# Minibinder variants against a DUF7674 domain-containing protein

The target is a DUF7674 domain-containing protein from Bacteroidota.

Target sequence: MNTHQAAADITATLPELTHEVSRSINLQNPFALIRILTRYTQKMVQQHNTAMAEKCMTLIGRIYTKGDLMIKHAVEDVFVFSMDRITISCTLSERNHLVKNIPAPLYRVYLKQVYKSGM

Starting binder sequence: MRAVRRFRRLIESLIRFFQASSGRSDEEIDEELRAMFEEHRADLMESLEEVGGMSDEEAEEVYRELEREFERLMRARRRR

Computed backbone of the complex, before any changes:
């Protein structure tokens, strides 16, 4: 799955993002593309829209799992940077529901520091 | 500060991504990197203030330090 295919999955799943996603910079820059999805996820969580937030997390997980190396890298970096911000307004129950939809490899990246920890 | 460390990782990845770009001048790459850095300003400020508990003034100071670091990294990529 390349950036164009990821953008197509986003717009098919979340048609409300079509206009923003279809801009040319987002079709060629996976970091910009994943930021769009991550910001929308943050908005849904902040509004306590649990159904949409779960849909967004499932989509992020699918894109990470099927994505090429560049997509996987973009998801890791953008998601890891964003996770605390996304979850700051969650109850414990809401947070547990969101975390269960995160692929284990991605969640492990979030839990580890960026630098060489454990040296 | 986890937000700062993770933001640095993101910025380094953006620089590497644009370094691998073909058909663009160094000036075009610098413009795109600056645009991307600026787009993430709100995300970083939210992380520093809402999660990190910083005042607006403290968060702005951290952002300016990261901006200076970003500019040094952009200049360094040109020499490679």
């Amino acid at each position: 799955m390349n950036t164009h295919q990821a953008a197509a999955d986003i717009t098919a799943t979340l048609p409300e993002l079509t206009h923003e996603v279809s801009r040319s910079i987002n079709l060629q820059n996976p970091f910009a593309l994943i930021r769009i999805l991550t910001r929308y996820t943050q908005k849904m969580v902040q509004q306590h829209n649990t159904a949409m937030a779960e849909k967004c997390m499932t989509l992020i997980g699918r894109i990470y799992t099927k994505g090429d190396l560049m997509i996987k890298h973009a998801v890791e970096d953008v998601f890891v940077f964003s996770m605390d911000r996304i979850t700051i307004s969650c109850t414990l129950s809401e947070r547990n529901h969101l975390v269960k939809n995160i692929p284990a490899p991605l969640y492990r990246v979030y839990l580890k520091q960026v630098y060489k920890s454990g040296m | 500060m986890r937000a700062v460390r993770r933001f640095r990782r993101l910025i380094e990845s953006l620089i590497r991504f644009f370094q691998a770009s073909s058909g663009r001048s160094d000036e075009e790459i610098d413009e795109e990197l600056r645009a991307m850095f600026e787009e993430h300003r709100a995300d970083l400020m939210e992380s520093l203030e809402e999660v990190g508990g910083m005042s607006d003034e403290e968060a702005e100071e951290v952002y300016r330090e990261l901006e200076r670091e970003f500019e040094r990294l952009m200049r360094a990529r040109r020499r490679r």

All structures and binding effects described here are predicted by computation rather than measured in a laboratory.

1. V51L, in binder helix 2, ranks far worse than the starting design, which remains the incumbent. The valine rests against target D84, R85 and I88, while the leucine variant cannot be placed on the target with confidence. The contacts do not explain why so modest an edit costs so much.

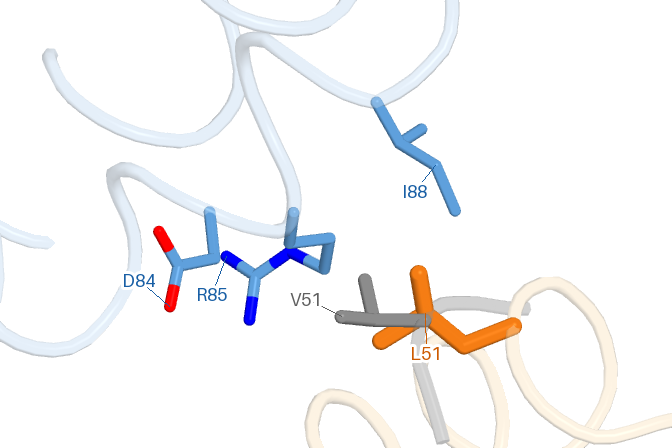
V51L is shown with target D84, R85 and I88, with the old side chain in gray, the new one in orange and target residues in blue. Dashes in these pictures mark polar contacts in a single prediction; the text follows the consensus of the predictions, so the two can differ.

2. R5W+S13K scores far below the incumbent. In helix 1, binder R5 only grazes target Q113, but binder S13 lies against target F31 and hydrogen-bonds to target D77. The variant has no reliable pose. Lysine may be too long for the serine's place, although its effect cannot be separated from the tryptophan's.

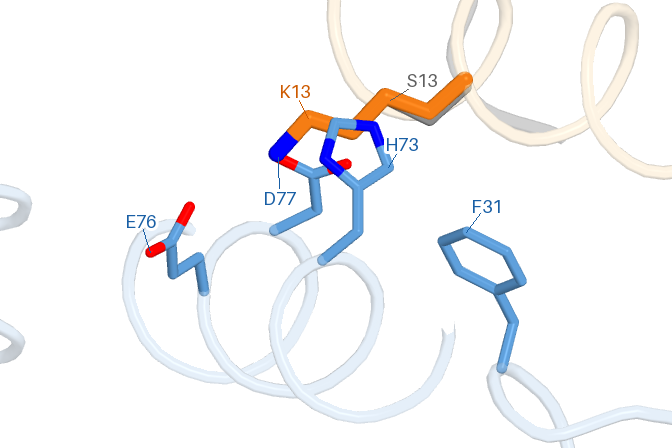
S13K is laid onto the earlier design's pose, beside target F31, H73, E76 and D77.

3. R8V+L10F+D43Y is predicted to diminish binding greatly. Binder R8 has no steady contact, L10 touches target F31 and F81, and binder D43 forms salt bridges with target R35 and R39. No dependable complex emerges. Crowding by the new rings or loss of the negative charge could be responsible.

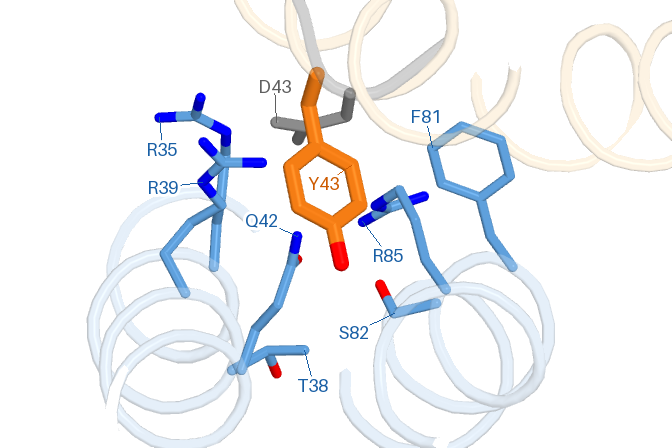
D43Y is laid onto the earlier design's pose, among target residues including R35, R39, F81 and R85.

4. With F18W, the modelled interaction gets much weaker. The helix 1 phenylalanine only brushes target N29, and the tryptophan variant has no trustworthy placement. Such a light contact does not account for the loss.

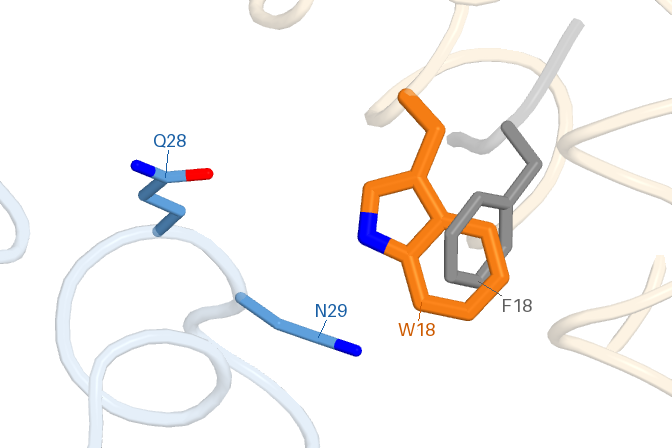
F18W is overlaid on the earlier design's pose, near target Q28 and N29.

5. R2K ranks worse. At the start of helix 1, arginine forms a salt bridge with target D84, whereas lysine leans on target V114 and hydrogen-bonds to its backbone. Binder R6 and D43 also lose some packing. Positive charge alone seems insufficient, perhaps because arginine's longer, forked side chain meets the aspartate more easily.

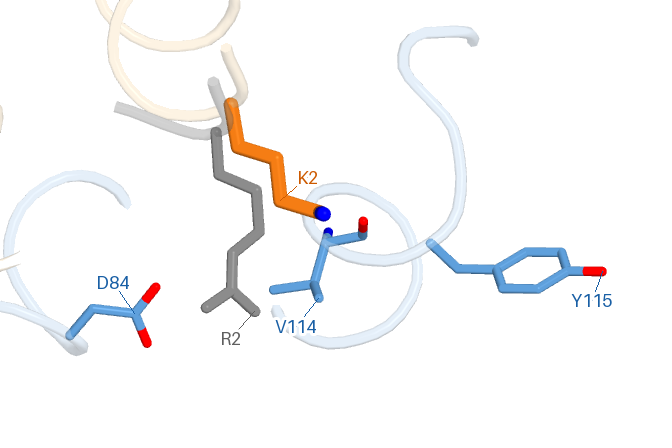
R2K is shown with target D84, V114 and Y115.

6. L14I+M36T+E39L scores above the incumbent and replaces it. Binder I14 keeps the leucine's contact with target F31. In helix 2, T36 trades methionine's packing against target F31 and A32 for a hydrogen bond to target N29. Binder L39 retains a backbone hydrogen bond to target R35 and adds a nonpolar contact with target A32. Elsewhere, binder H40 and D43 gain packing while R6, L10 and F17 lose some. The new pairings are chemically well matched, but no single edit can take the credit.

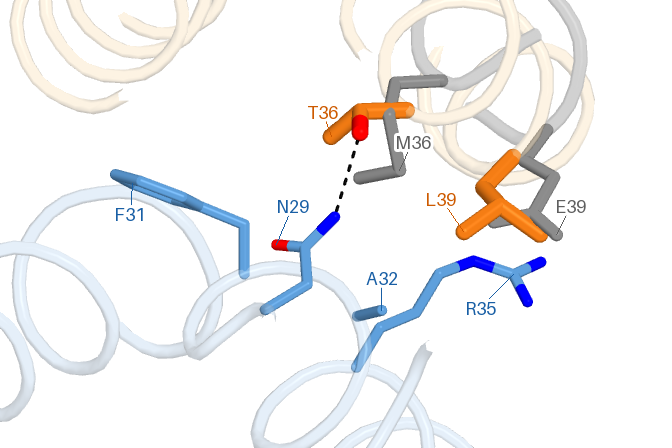
M36T+E39L is shown with target N29, F31, A32 and R35.

7. L44P ranks far worse than the new incumbent. The leucine sits against target F81, and the variant's position on the target is uncertain. Proline lacks a backbone amide hydrogen, so it probably disturbs helix 2 here as well as removing a hydrophobic contact.

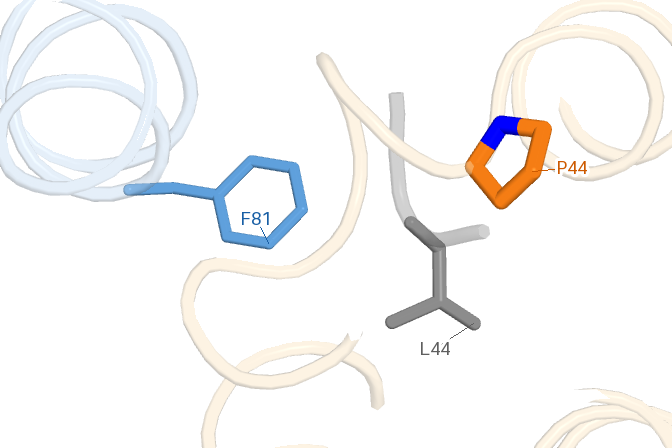
L44P is laid onto the earlier design's pose, next to target F81.

8. R5S+R6W+E50Y scores about level with the incumbent and is not kept. Binder W6 gives up arginine's salt bridge to target D84 and hydrogen bond to target Q113, but spreads across target V80, F81, Y110 and Q113. Binder position 5 has no steady contact either way, and position 50 stays marginal. Wider packing may offset the lost polar bonds.

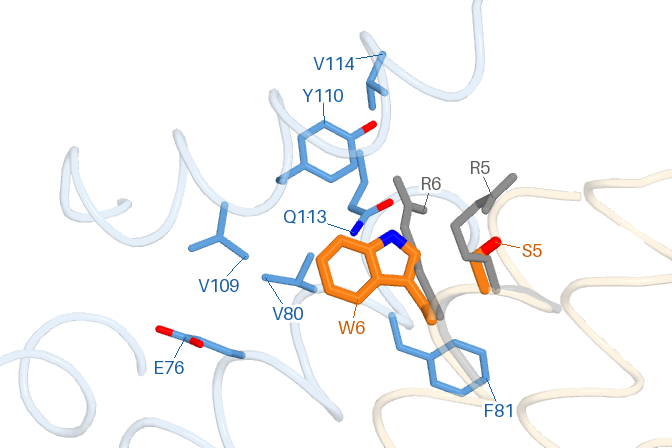
R5S+R6W is shown with target residues including V80, F81, Y110 and Q113.

9. E67L leaves the modelled interaction essentially unchanged, and the incumbent stays. Neither side chain at this helix 3 position makes lasting contact with the target, which fits the result.

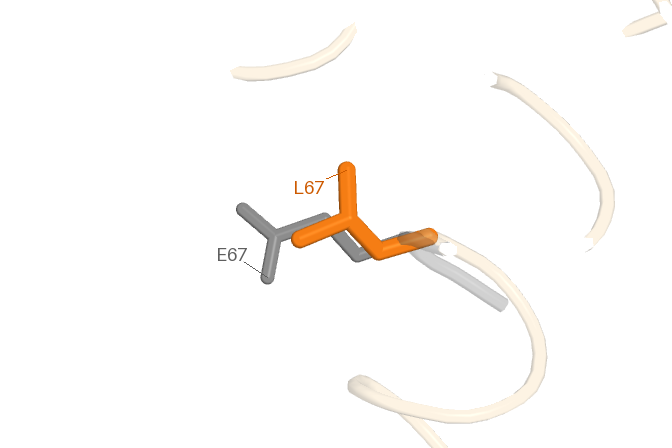
E67L is shown with no target residue near enough to draw.

10. L39Y is predicted to diminish binding. Like the leucine, the tyrosine touches target A32 and keeps the backbone hydrogen bond to target R35. The contacts therefore leave the preference for leucine unexplained.

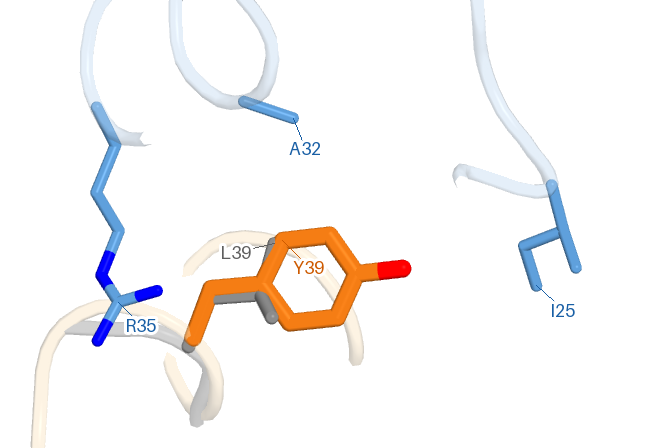
L39Y is shown with target I25, A32 and R35.

11. L10Q scores far below the incumbent. This helix 1 leucine nestles against target F31 and D77, and the variant yields no reliable complex. Glutamine is similar in size, so the likely problem is a polar amide in a place suited to hydrocarbon.

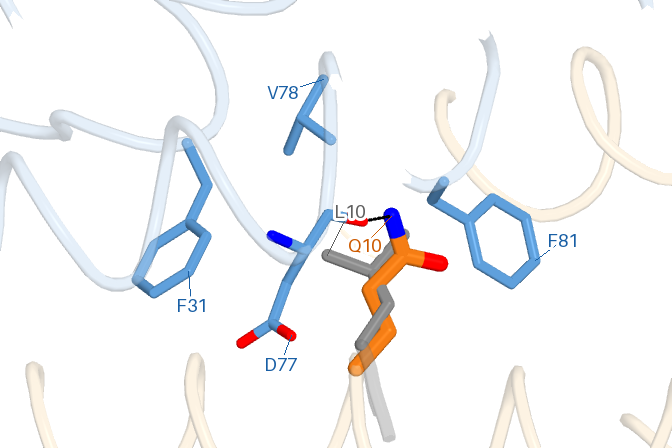
L10Q is shown with target F31, D77, V78 and F81.

12. With L10R, the modelled interaction gets far weaker. Arginine could in principle pair with target D77, which the leucine touches, but no convincing pose appears. Together with the glutamine result, this suggests that hydrophobic contact with target F31 matters more here.

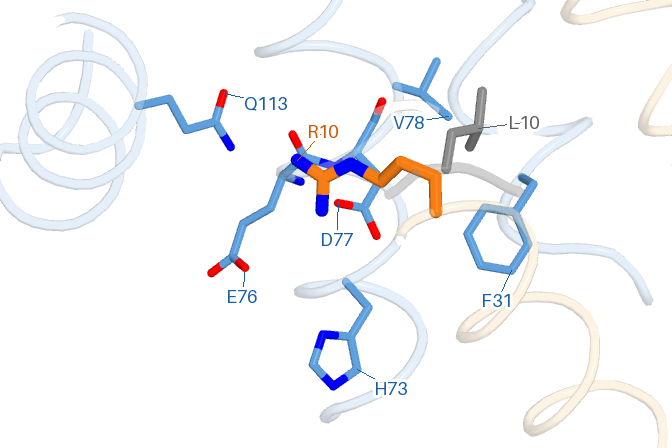
L10R is overlaid on the earlier design's pose, with target residues including F31, E76, D77 and V78.

13. E46L ranks far worse. The helix 2 glutamate makes salt bridges with target R39 and R85 and a hydrogen bond to target Q42. Leucine keeps only the packing against target R85, and binder D43 loses its packing against target R35. This arginine-rich patch appears to need a charged partner.

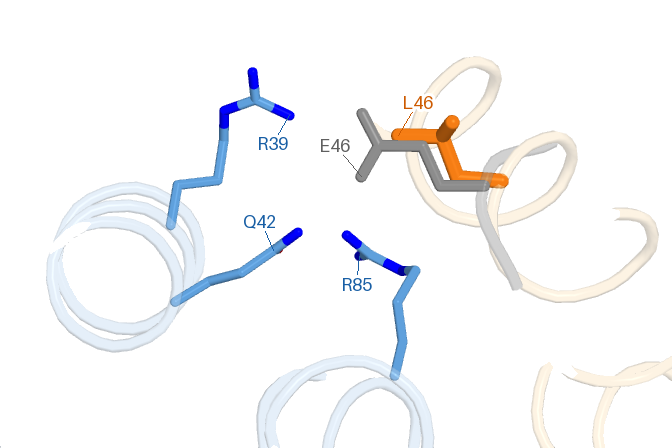
E46L is shown with target R39, Q42 and R85.

14. R5Q+E46R is predicted to diminish binding sharply. Binder Q5 just reaches target K116 and S117, where the arginine had no steady contact. Binder R46 loses the glutamate's polar bonds and puts a positive charge close to target R85. Given the result for E46L, position 46 is the likelier cause.

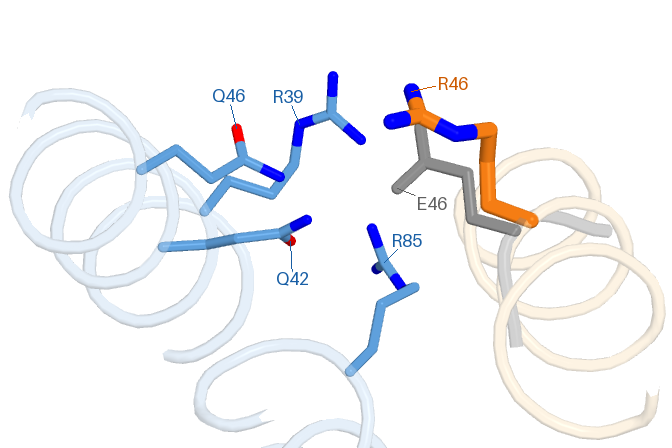
E46R is shown with target R39, Q42, Q46 and R85.

15. R6L is predicted to boost binding and is carried forward. Leucine drops the salt bridge to target D84 and the hydrogen bond to target Q113, yet fits against target V80, F81 and Q113. Binder L10 regains contact with target F81, and binder D43 and S47 settle against target R85. Meanwhile, binder E46 loses its hold on that arginine, and binder H40 parts from target V78. A compact hydrophobic side chain seems to suit this patch, since the variant carrying tryptophan brings no net gain.

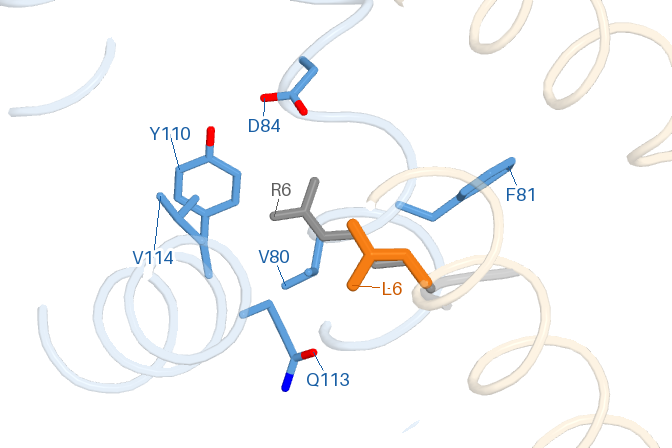
R6L is shown with target residues including V80, F81, D84 and Q113.

16. H40F+S47N ranks better and becomes the incumbent. Binder H40 leans only on target R35, whereas phenylalanine reaches target F31, R35, V78 and F81. Further along helix 2, N47 preserves serine's contacts with target R85 and adds both packing against target F81 and a hydrogen bond to its backbone. Binder D43 also gains a salt bridge to target R85. Fuller hydrophobic packing and asparagine's longer reach may both help, but neither edit is tested alone.

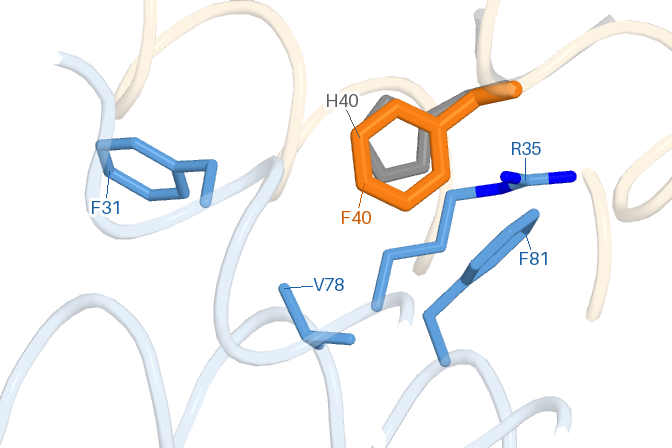
H40F is shown with target F31, R35, V78 and F81.

17. F40E scores far below the incumbent. Glutamate forms salt bridges with target R35 and R85 but lets go of target F31 and V78. Binder L10, T36 and L39 also lose contacts with target F31, N29 and A32, respectively. The new charge pairs apparently cannot replace a ring on this hydrophobic surface.

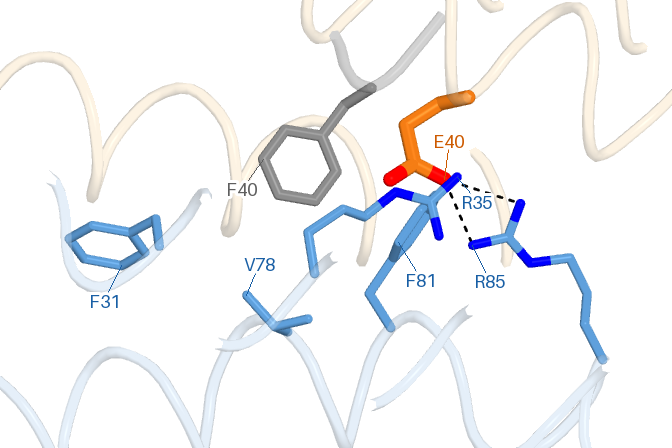
F40E is shown with target F31, R35, V78, F81 and R85.

18. R24L+V51L ranks about the same and is not adopted. The binder's loop position 24 loses a faint contact with target Q28, while binder L51 meets target D84, R85 and I88 just as valine does. The heavy cost of V51L in variant 1 thus seems to depend on the surrounding sequence, whether the intervening edits or R24L.

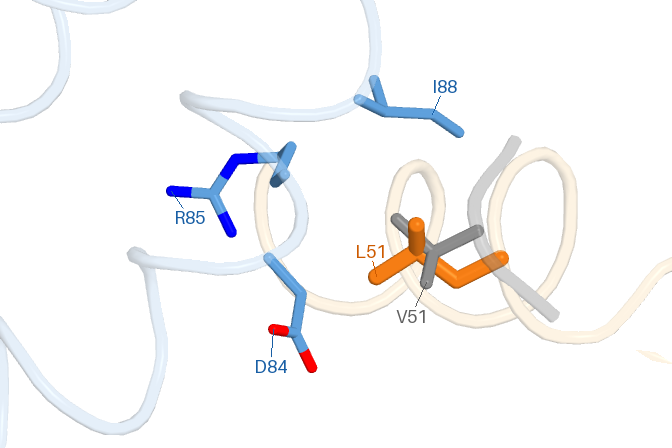
V51L is shown beside target D84, R85 and I88.

19. A42P makes no appreciable difference to predicted binding, so the incumbent stands. The alanine skims target R39, and proline skims target R35 and R39. Helix 2 may tolerate proline better here than at position 44 because this site is at the edge of the interface.

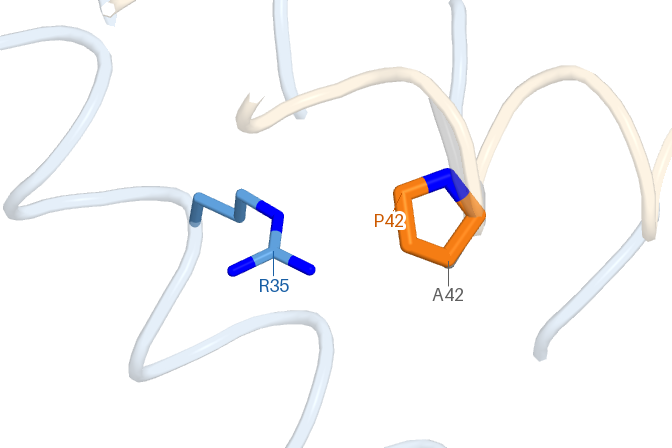
A42P is shown with target R35.

The best design overall is variant 16, which carries R6L+L14I+M36T+E39L+H40F+S47N. It ranks far better than the starting design, and its interface is predicted with confidence.

Final binder sequence: MRAVRLFRRLIESIIRFFQASSGRSDEEIDEELRATFELFRADLMENLEEVGGMSDEEAEEVYRELEREFERLMRARRRR

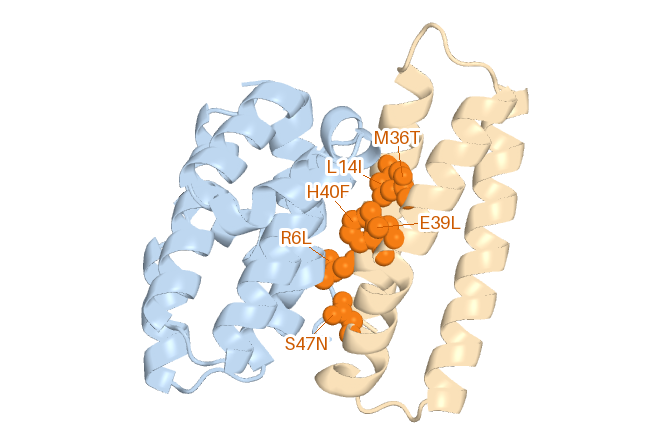
The whole final complex is shown with the target in pale blue, the binder in pale orange and side chains that differ from the start as orange spheres.

The predictions favor a binder that covers target F31, V78, V80 and F81 with hydrophobic side chains from helices 1 and 2. Leucine is preferred at binder positions 6 and 10 and phenylalanine at 40, supported by binder F7, I14, F17 and L44. Alongside them, binder L39 covers target A32, and binder V51 meets target I88.

Around that core, they favor complementary polar groups. Acidic binder D43 and E46 face target R35, R39 and R85, while binder R2 and R9 pair with target D84 and D77. Small neutral side chains at binder S13, T36 and N47 supply hydrogen bonds.

The predictions argue against polar or charged residues at binder position 10, glutamate at 40, loss of the acid at 46 and proline at 44. Even the seemingly mild R2K, F18W and L39Y are disfavored, and V51L is at best neutral.